# Mutations in a nanobody against a Porphyromonas redox-active protein

An asparagine in a short loop between helices is the most distinctive residue of this site, hydrogen-bonding to several parts of the starting binder's CDR3. The target is a redox-active protein from an unclassified Porphyromonas, and the binder is a 125-residue nanobody. All structures and outcomes here are computed, not measured in an assay.

Target: MASTFFHNASNNWNCAQSVHKSQQELTGLTDDDIELIYRSKGGGRAEGGMCGAIYAASSLINAEHSAQLIETFRQRAGGLTCAELKGKYNRPCSALVDMAQEILLATQATLNEENR

Starting binder: QVQLQESGGGTVQPGGSLKLSCSAAPERIRAALYIGWFRQAPGQEREFVAGIRWRLGTTYYADSVKGRFTISRDNAMNAVYLQMNSVKAEDTAVYYCAAFRGITRIRSEGDVDYWGQGTQVTVSS

Folding the sequences together gives this model.
């Protein structure tokens, strides 16, 4: 589960970094790459205040397909921004990380099956 | 913009073999999740030939080339190869290298992020 990397003792990673770490075998990014690239994408600092978890998940999907993934997250989580999700719905970041990972894996499975 | 460069095209006899290469300058292939080959014969639409997940090595083939063509990668050379064996006249086409940056439908030309310029393969007796 991606939430096992959230605020871990070794790295103290944010939501975006946690999702990307969970996909490390796919991307080949090192831990240093994850630190450098995605440290700034947590805490509402992604484009438009987007939740870092869904921001990271969407970055792994081709633009032709990422909108559907984002919309699925919006419907399940109740919003897309940290302000909406924490302020309005009081959702814990660890749950948002695991939700984003679940949606990403389902999207991957669909696309991988279509590639067969 | 990623610059993909194909090489290895040429004329080959039916039943013969040819190896195509695709490279990117400098590290652009590593940025892609998938690399593939498409081809276009005169008067035809561009069609998928083969693809490979760069990191994991999983391979995909069009039915028309299964058992005859092999796609592979070389991390050290930052390159992808298409080994074409038992070639047929219908394999005559311009072959294009293609790169996909994210998880997608690798068989769809519409999902390709970067194209090479193409290399001609001609199968003739």
């Amino acid at each position: 589960m991606a939430s096992t990397f959230f605020h871990n003792a070794s790295n103290n990673w944010n939501c975006a970094q946690s999702v990307h770490k969970s996909q490390q075998e796919l991307t080949g990014l090192t831990d240093d790459d994850i630190e450098l690239i995605y440290r700034s994408k947590g805490g509402g600092r992604a484009e438009g205040g987007m939740c870092g978890a869904i921001y990271a998940a969407s970055s792994l999907i081709n633009a032709e397909h990422s909108a559907q993934l984002i919309e699925t997250f919006r419907q399940r989580a109740g919003g897309l921004t940290c302000a909406e999700l924490k302020g309005k719905y009081n959702r814990p970041c660890s749950a948002l990380v695991d939700m984003a990972q679940e949606i990403l894996l389902a999207t991957q499975a669909t696309l991988n099956e279509e590639n067969r | 913009q990623v610059q993909l460069q194909e090489s290895g095209g040429g004329t080959v006899q039916p039943g013969g073999s040819l190896k195509l290469s695709c490279s990117a300058a400098p590290e652009r292939i590593r940025a892609a999740l998938y690399i593939g080959w498409f081809r276009q014969a005169p008067g035809q639409e561009r069609e998928f030939v083969a693809g490979i997940r760069w990191r994991l090595g999983t391979t995909y083939y069009a039915d028309s080339v299964k058992g005859r063509f092999t796609i592979s990668r070389d991390n050290a050379m930052n390159a992808v190869y298409l080994q074409m064996n038992s070639v047929k006249a219908e394999d005559t086409a311009v072959y294009y290298c293609a790169a996909f940056r994210g998880i997608t439908r690798i068989r769809s030309e519409g999902d390709v992020d970067y194209w090479g310029q193409g290399t001609q393969v001609t199968v003739s007796s």

Numbering is sequential along each chain, and all mutations are in the binder. The baseline is the best design so far.

## 1. Position 103

If I to K at position 103 is introduced, the binder is predicted to be a far looser partner. This CDR3 isoleucine rests against target L26, I61, Q108 and L111, with backbone hydrogen bonds to L60 and N62. The mutant has no reliable pose, probably because a charge suits this largely nonpolar patch poorly.

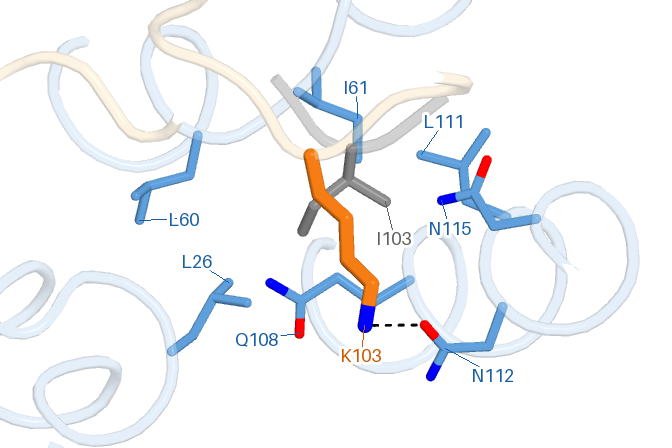
I to K at position 103 (old side chain gray, new orange), with target residues including L26, I61 and L111 in blue. These views use one predicted model apiece and draw its polar contacts as dashes; only those that persist from model to model count as bonds in the text.

## 2. Position 106

I to T at position 106 weakens predicted binding. The CDR3 isoleucine lies against target N115 and hydrogen-bonds to it through its backbone. Smaller, polar threonine may supply less packing, although its placement is uncertain.

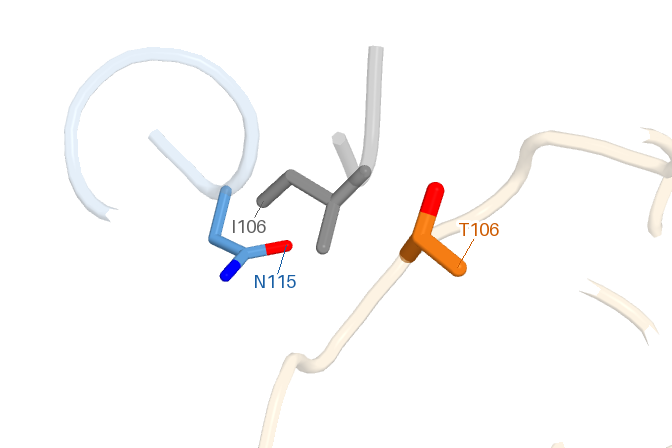
I to T at position 106, with target N115.

## 3. Positions 28, 104, 109 and 110

The mutant with R to I at position 28, T to G at 104, E to L at 109 and G to T at 110 is expected to bind more avidly than the baseline. Binder G104 gives up packing against target N62 but keeps its backbone bond to N115. The other mutated positions make little or no contact.

Binder R105 now meets target L111, while binder D111 settles against target N62 and escapes the like charge of E64. Binder R55 loses target E25 and L26. Reduced repulsion may help, but no mutation is isolated. This design becomes the baseline.

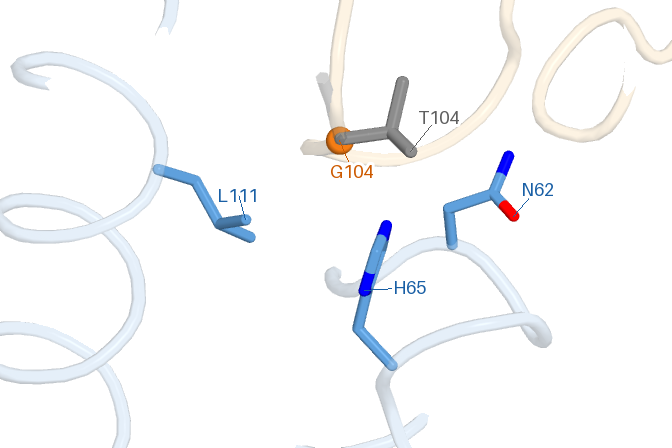
T to G at position 104, with target N62, H65 and L111.

## 4. Positions 30, 102, 103 and 107

The variant with R to G at position 30, G to F at 102, I to V at 103 and R to K at 107 is modelled to bind far worse. No dependable pose emerges. Phenylalanine may crowd target L60 to N62, which glycine only grazes, and valine may underfill the isoleucine's patch. Binder R107's bond to the target N115 backbone is also at risk.

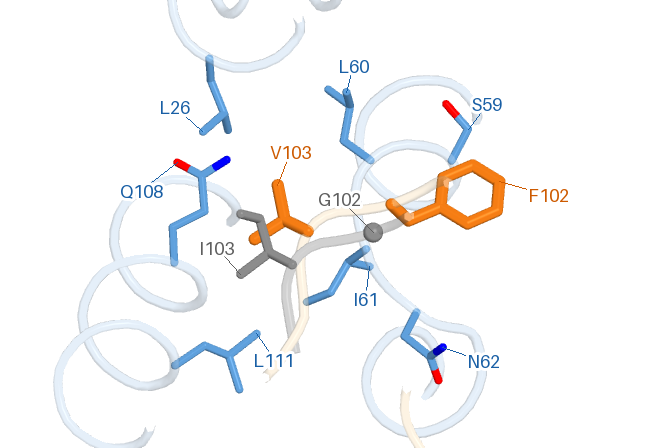
I to V at position 103 and G to F at 102, with target L26, L60, I61 and N62.

## 5. Positions 30, 102, 106 and 111

With R to K at position 30, G to L at 102, I to L at 106 and D to V at 111, the complex is predicted to form far less readily. Its geometry is unresolved. Valine cannot reproduce binder D111's side-chain hydrogen bond to target H65, and leucine at 102 may be too bulky, but the effects cannot be separated.

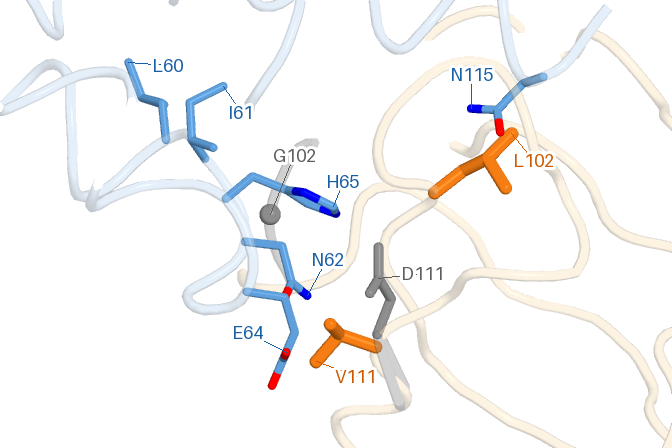
D to V at position 111 and G to L at 102, overlaid on the earlier pose, with target L60, N62 and H65.

## 6. Positions 30, 55, 60 and 111

Taken together, R to E at position 30, R to Q at 55, Y to H at 60 and D to M at 111 give much looser computed binding. In the baseline, CDR2 residues R55 and Y60 touch target G28 and N115, respectively. The mutant cannot be placed reliably, and loss of the aspartate's bond to target H65 is again one possible cause.

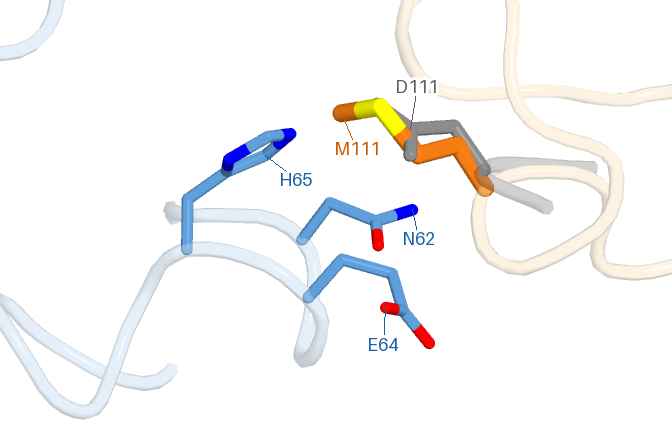
D to M at position 111, overlaid on the earlier pose, with target N62, E64 and H65.

## 7. Positions 30, 33, 103 and 113

If R to Y at position 30, L to Y at 33, I to V at 103 and D to L at 113 are introduced, a far looser partner is predicted. Binder L33 and I103 both contact target L26 in the baseline. Enlarging one while shortening the other may spoil that fit, though there is no trustworthy pose to confirm it.

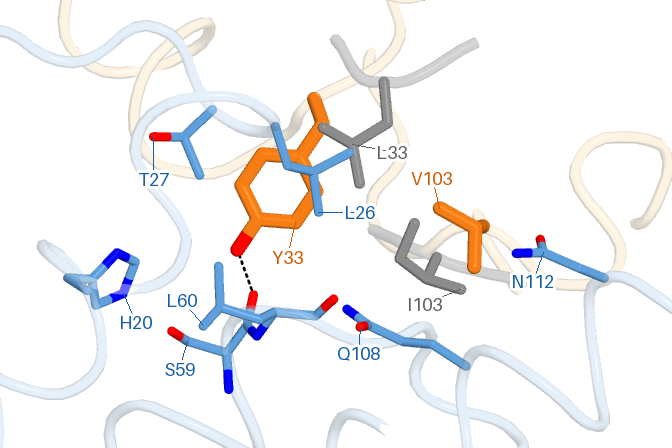
I to V at position 103 and L to Y at 33, with target L26, T27, L60 and Q108.

## 8. Position 108

S to W at position 108 weakens modelled binding. The CDR3 serine has no stable contact, whereas tryptophan brushes target E114, and binder R55 gains target T27. These contacts do not explain the decline.

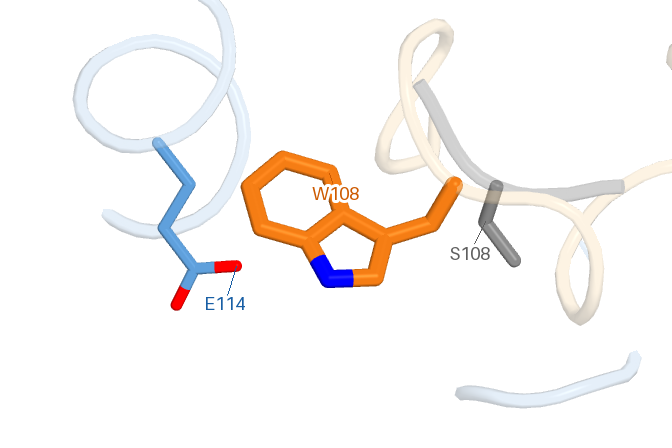
S to W at position 108, with target E114.

## 9. Positions 32, 100, 104 and 108

The mutant with A to V at position 32, F to S at 100, G to T at 104 and S to W at 108 is expected to bind more avidly than the baseline. The pose shifts, and binder W108 lies against target R116 and hydrogen-bonds to its backbone. The restored binder T104 packs against target L111, replacing glycine's bond to N115. Binder S100 grazes target N62, while binder V32 makes no lasting contact.

Elsewhere, binder R53 gains a bond to the target L26 backbone, and binder Y60 leaves target N115. Since tryptophan alone is unfavorable, its fit here probably depends on the accompanying mutations. All four carry forward.

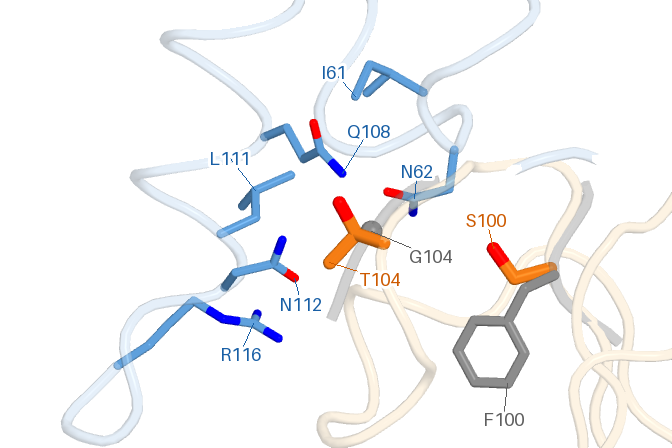
G to T at position 104 and F to S at 100, with the old binder overlaid on the new pose beside target N62, Q108 and L111.

## 10. Positions 56, 105, 107 and 111

The variant with L to I at position 56, R to Q at 105, R to N at 107 and D to E at 111 is predicted to bind far worse. In the baseline, binder L56 touches target L26 and G28, binder R107 bonds to the target E114 backbone, and binder D111 forms a salt bridge with target R116. No pose is dependable, perhaps because these contacts need particular side-chain lengths and shapes.

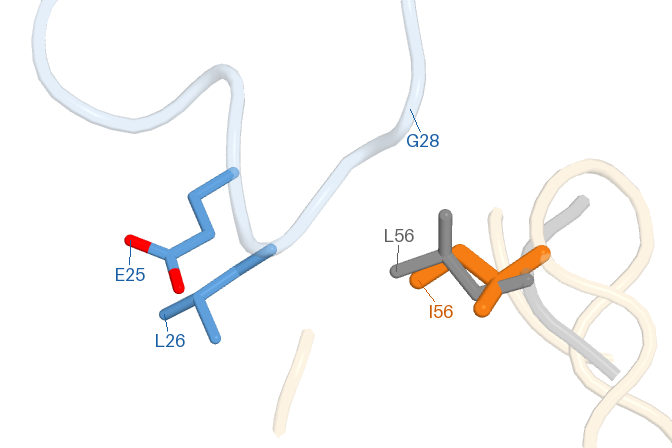
L to I at position 56, with target E25, L26 and G28.

## 11. Position 107

With R to L at position 107, the complex is expected to form far less readily. Leucine's side chain cannot donate arginine's hydrogen bond to the target E114 backbone. The pose becomes uncertain, suggesting that arginine helps hold the target's C-terminal tail.

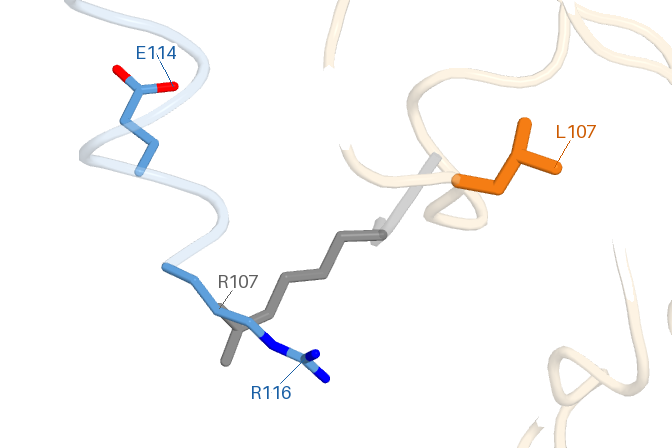
R to L at position 107, with target E114 and R116.

## 12. Positions 33, 103, 108 and 111

Taken together, L to V at position 33, I to F at 103, W to F at 108 and D to A at 111 give much looser computed binding. The last two remove the groups that hydrogen-bond and pair ionically with target R116, while phenylalanine at 103 may overfill the patch around target L26 and L60. With no reliable pose, the cause remains open.

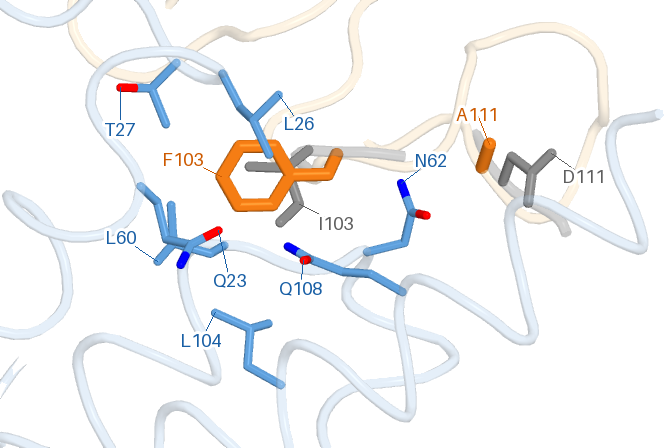
I to F at position 103 and D to A at 111, with target L26, L60, N62 and L104.

## 13. Position 109

If L to E at position 109 is introduced, the binder is predicted to be a tighter partner. Neither residue contacts the target steadily, but binder T104 gains target Q108, and binder D111 regains bonds to target N62 and H65. Glutamate, the original residue, may suit a solvent-facing position and help CDR3 settle. The reversion is kept.

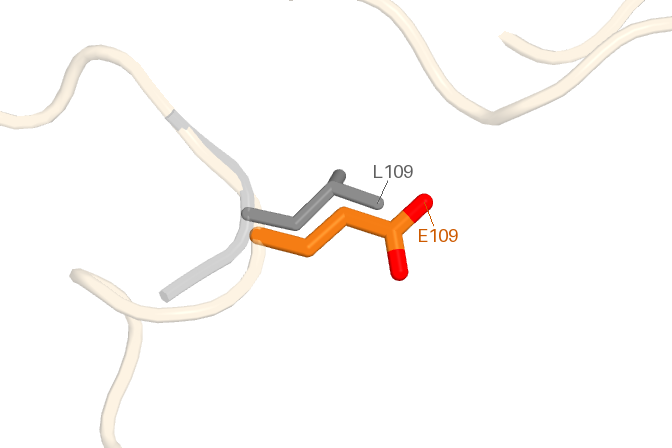
L to E at position 109, with no target residue near enough to draw.

## 14. Position 34

Y to H at position 34 improves predicted binding. This CDR1 position has no stable target contact before or after. Binder L56 takes over from R53 in contacting target L26, suggesting an indirect adjustment of CDR2. Histidine joins the baseline.

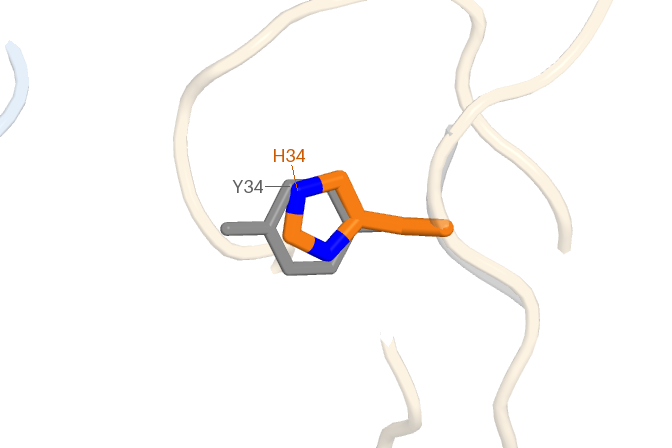
Y to H at position 34, with no target residue within drawing range.

## 15. Position 102

The G to W mutant at position 102 is expected to bind far less avidly than the baseline. Glycine skims target L60, I61 and N62, beside binder I103's backbone bond. The mutant lacks a credible pose, probably because this close approach leaves no room for an indole ring.

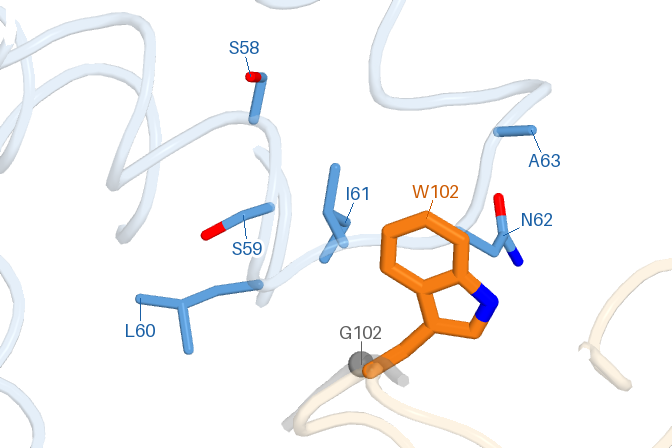
G to W at position 102, with target S58 through A63.

## 16. Position 53

The R to Y variant at position 53 is modelled to bind far worse. This CDR2 arginine only brushes target L26, and the mutant's placement is uncertain, so direct contacts do not explain so large a loss.

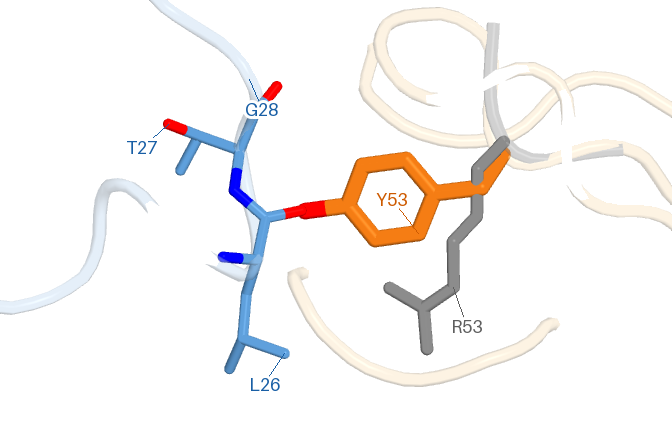
R to Y at position 53, overlaid on the earlier pose, with target L26, T27 and G28.

## 17. Position 100

With S to R at position 100, the complex is predicted to form far less readily. Serine lightly touches target N62. A long, charged replacement may disturb CDR3, though no reliable structure shows how.

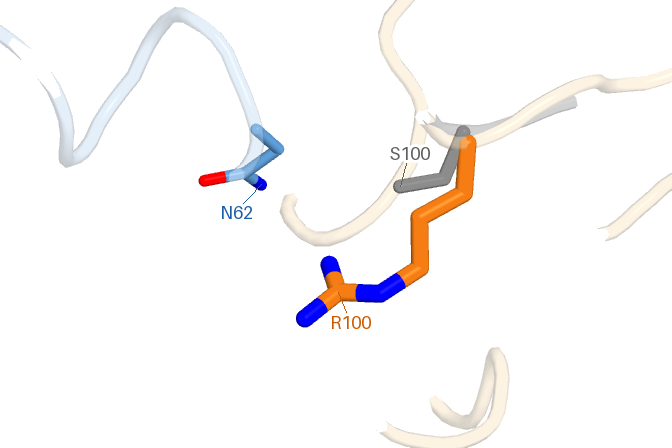
S to R at position 100, with target N62.

## What the predictions favor

Design 14 is the best overall, with far better predicted binding than the start. It retains I28, V32, H34, S100, W108 and T110 as its mutated residues.

Final binder: QVQLQESGGGTVQPGGSLKLSCSAAPEIIRAVLHIGWFRQAPGQEREFVAGIRWRLGTTYYADSVKGRFTISRDNAMNAVYLQMNSVKAEDTAVYYCAASRGITRIRWETDVDYWGQGTQVTVSS

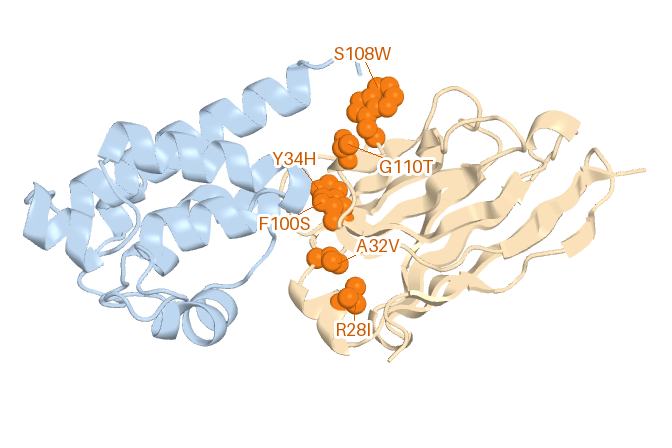
The final complex, with the target pale blue, the binder pale orange and side chains that differ from the start as orange spheres.

The predictions favor an interface carried by CDR3. Binder I103 supplies a medium-sized aliphatic side chain against target L26, L60, L104 and Q108, with binder T104 packing alongside. Polar binder residues R101, T110, D111 and D113 hydrogen-bond around target N62. The target's tail favors aspartate at binder position 111, arginine at 107 and, in the shifted pose, tryptophan at 108. Binder L33, R55 and L56 add packing along target L26 to L29.

Away from direct contact, the predictions prefer binder H34 and E109. They argue against lysine at 103, bulk at 102, arginine at 100, tyrosine at 53, leucine at 107 and, in the starting design, threonine at 106. Every design replacing binder D111 also fares far worse, though always alongside other mutations.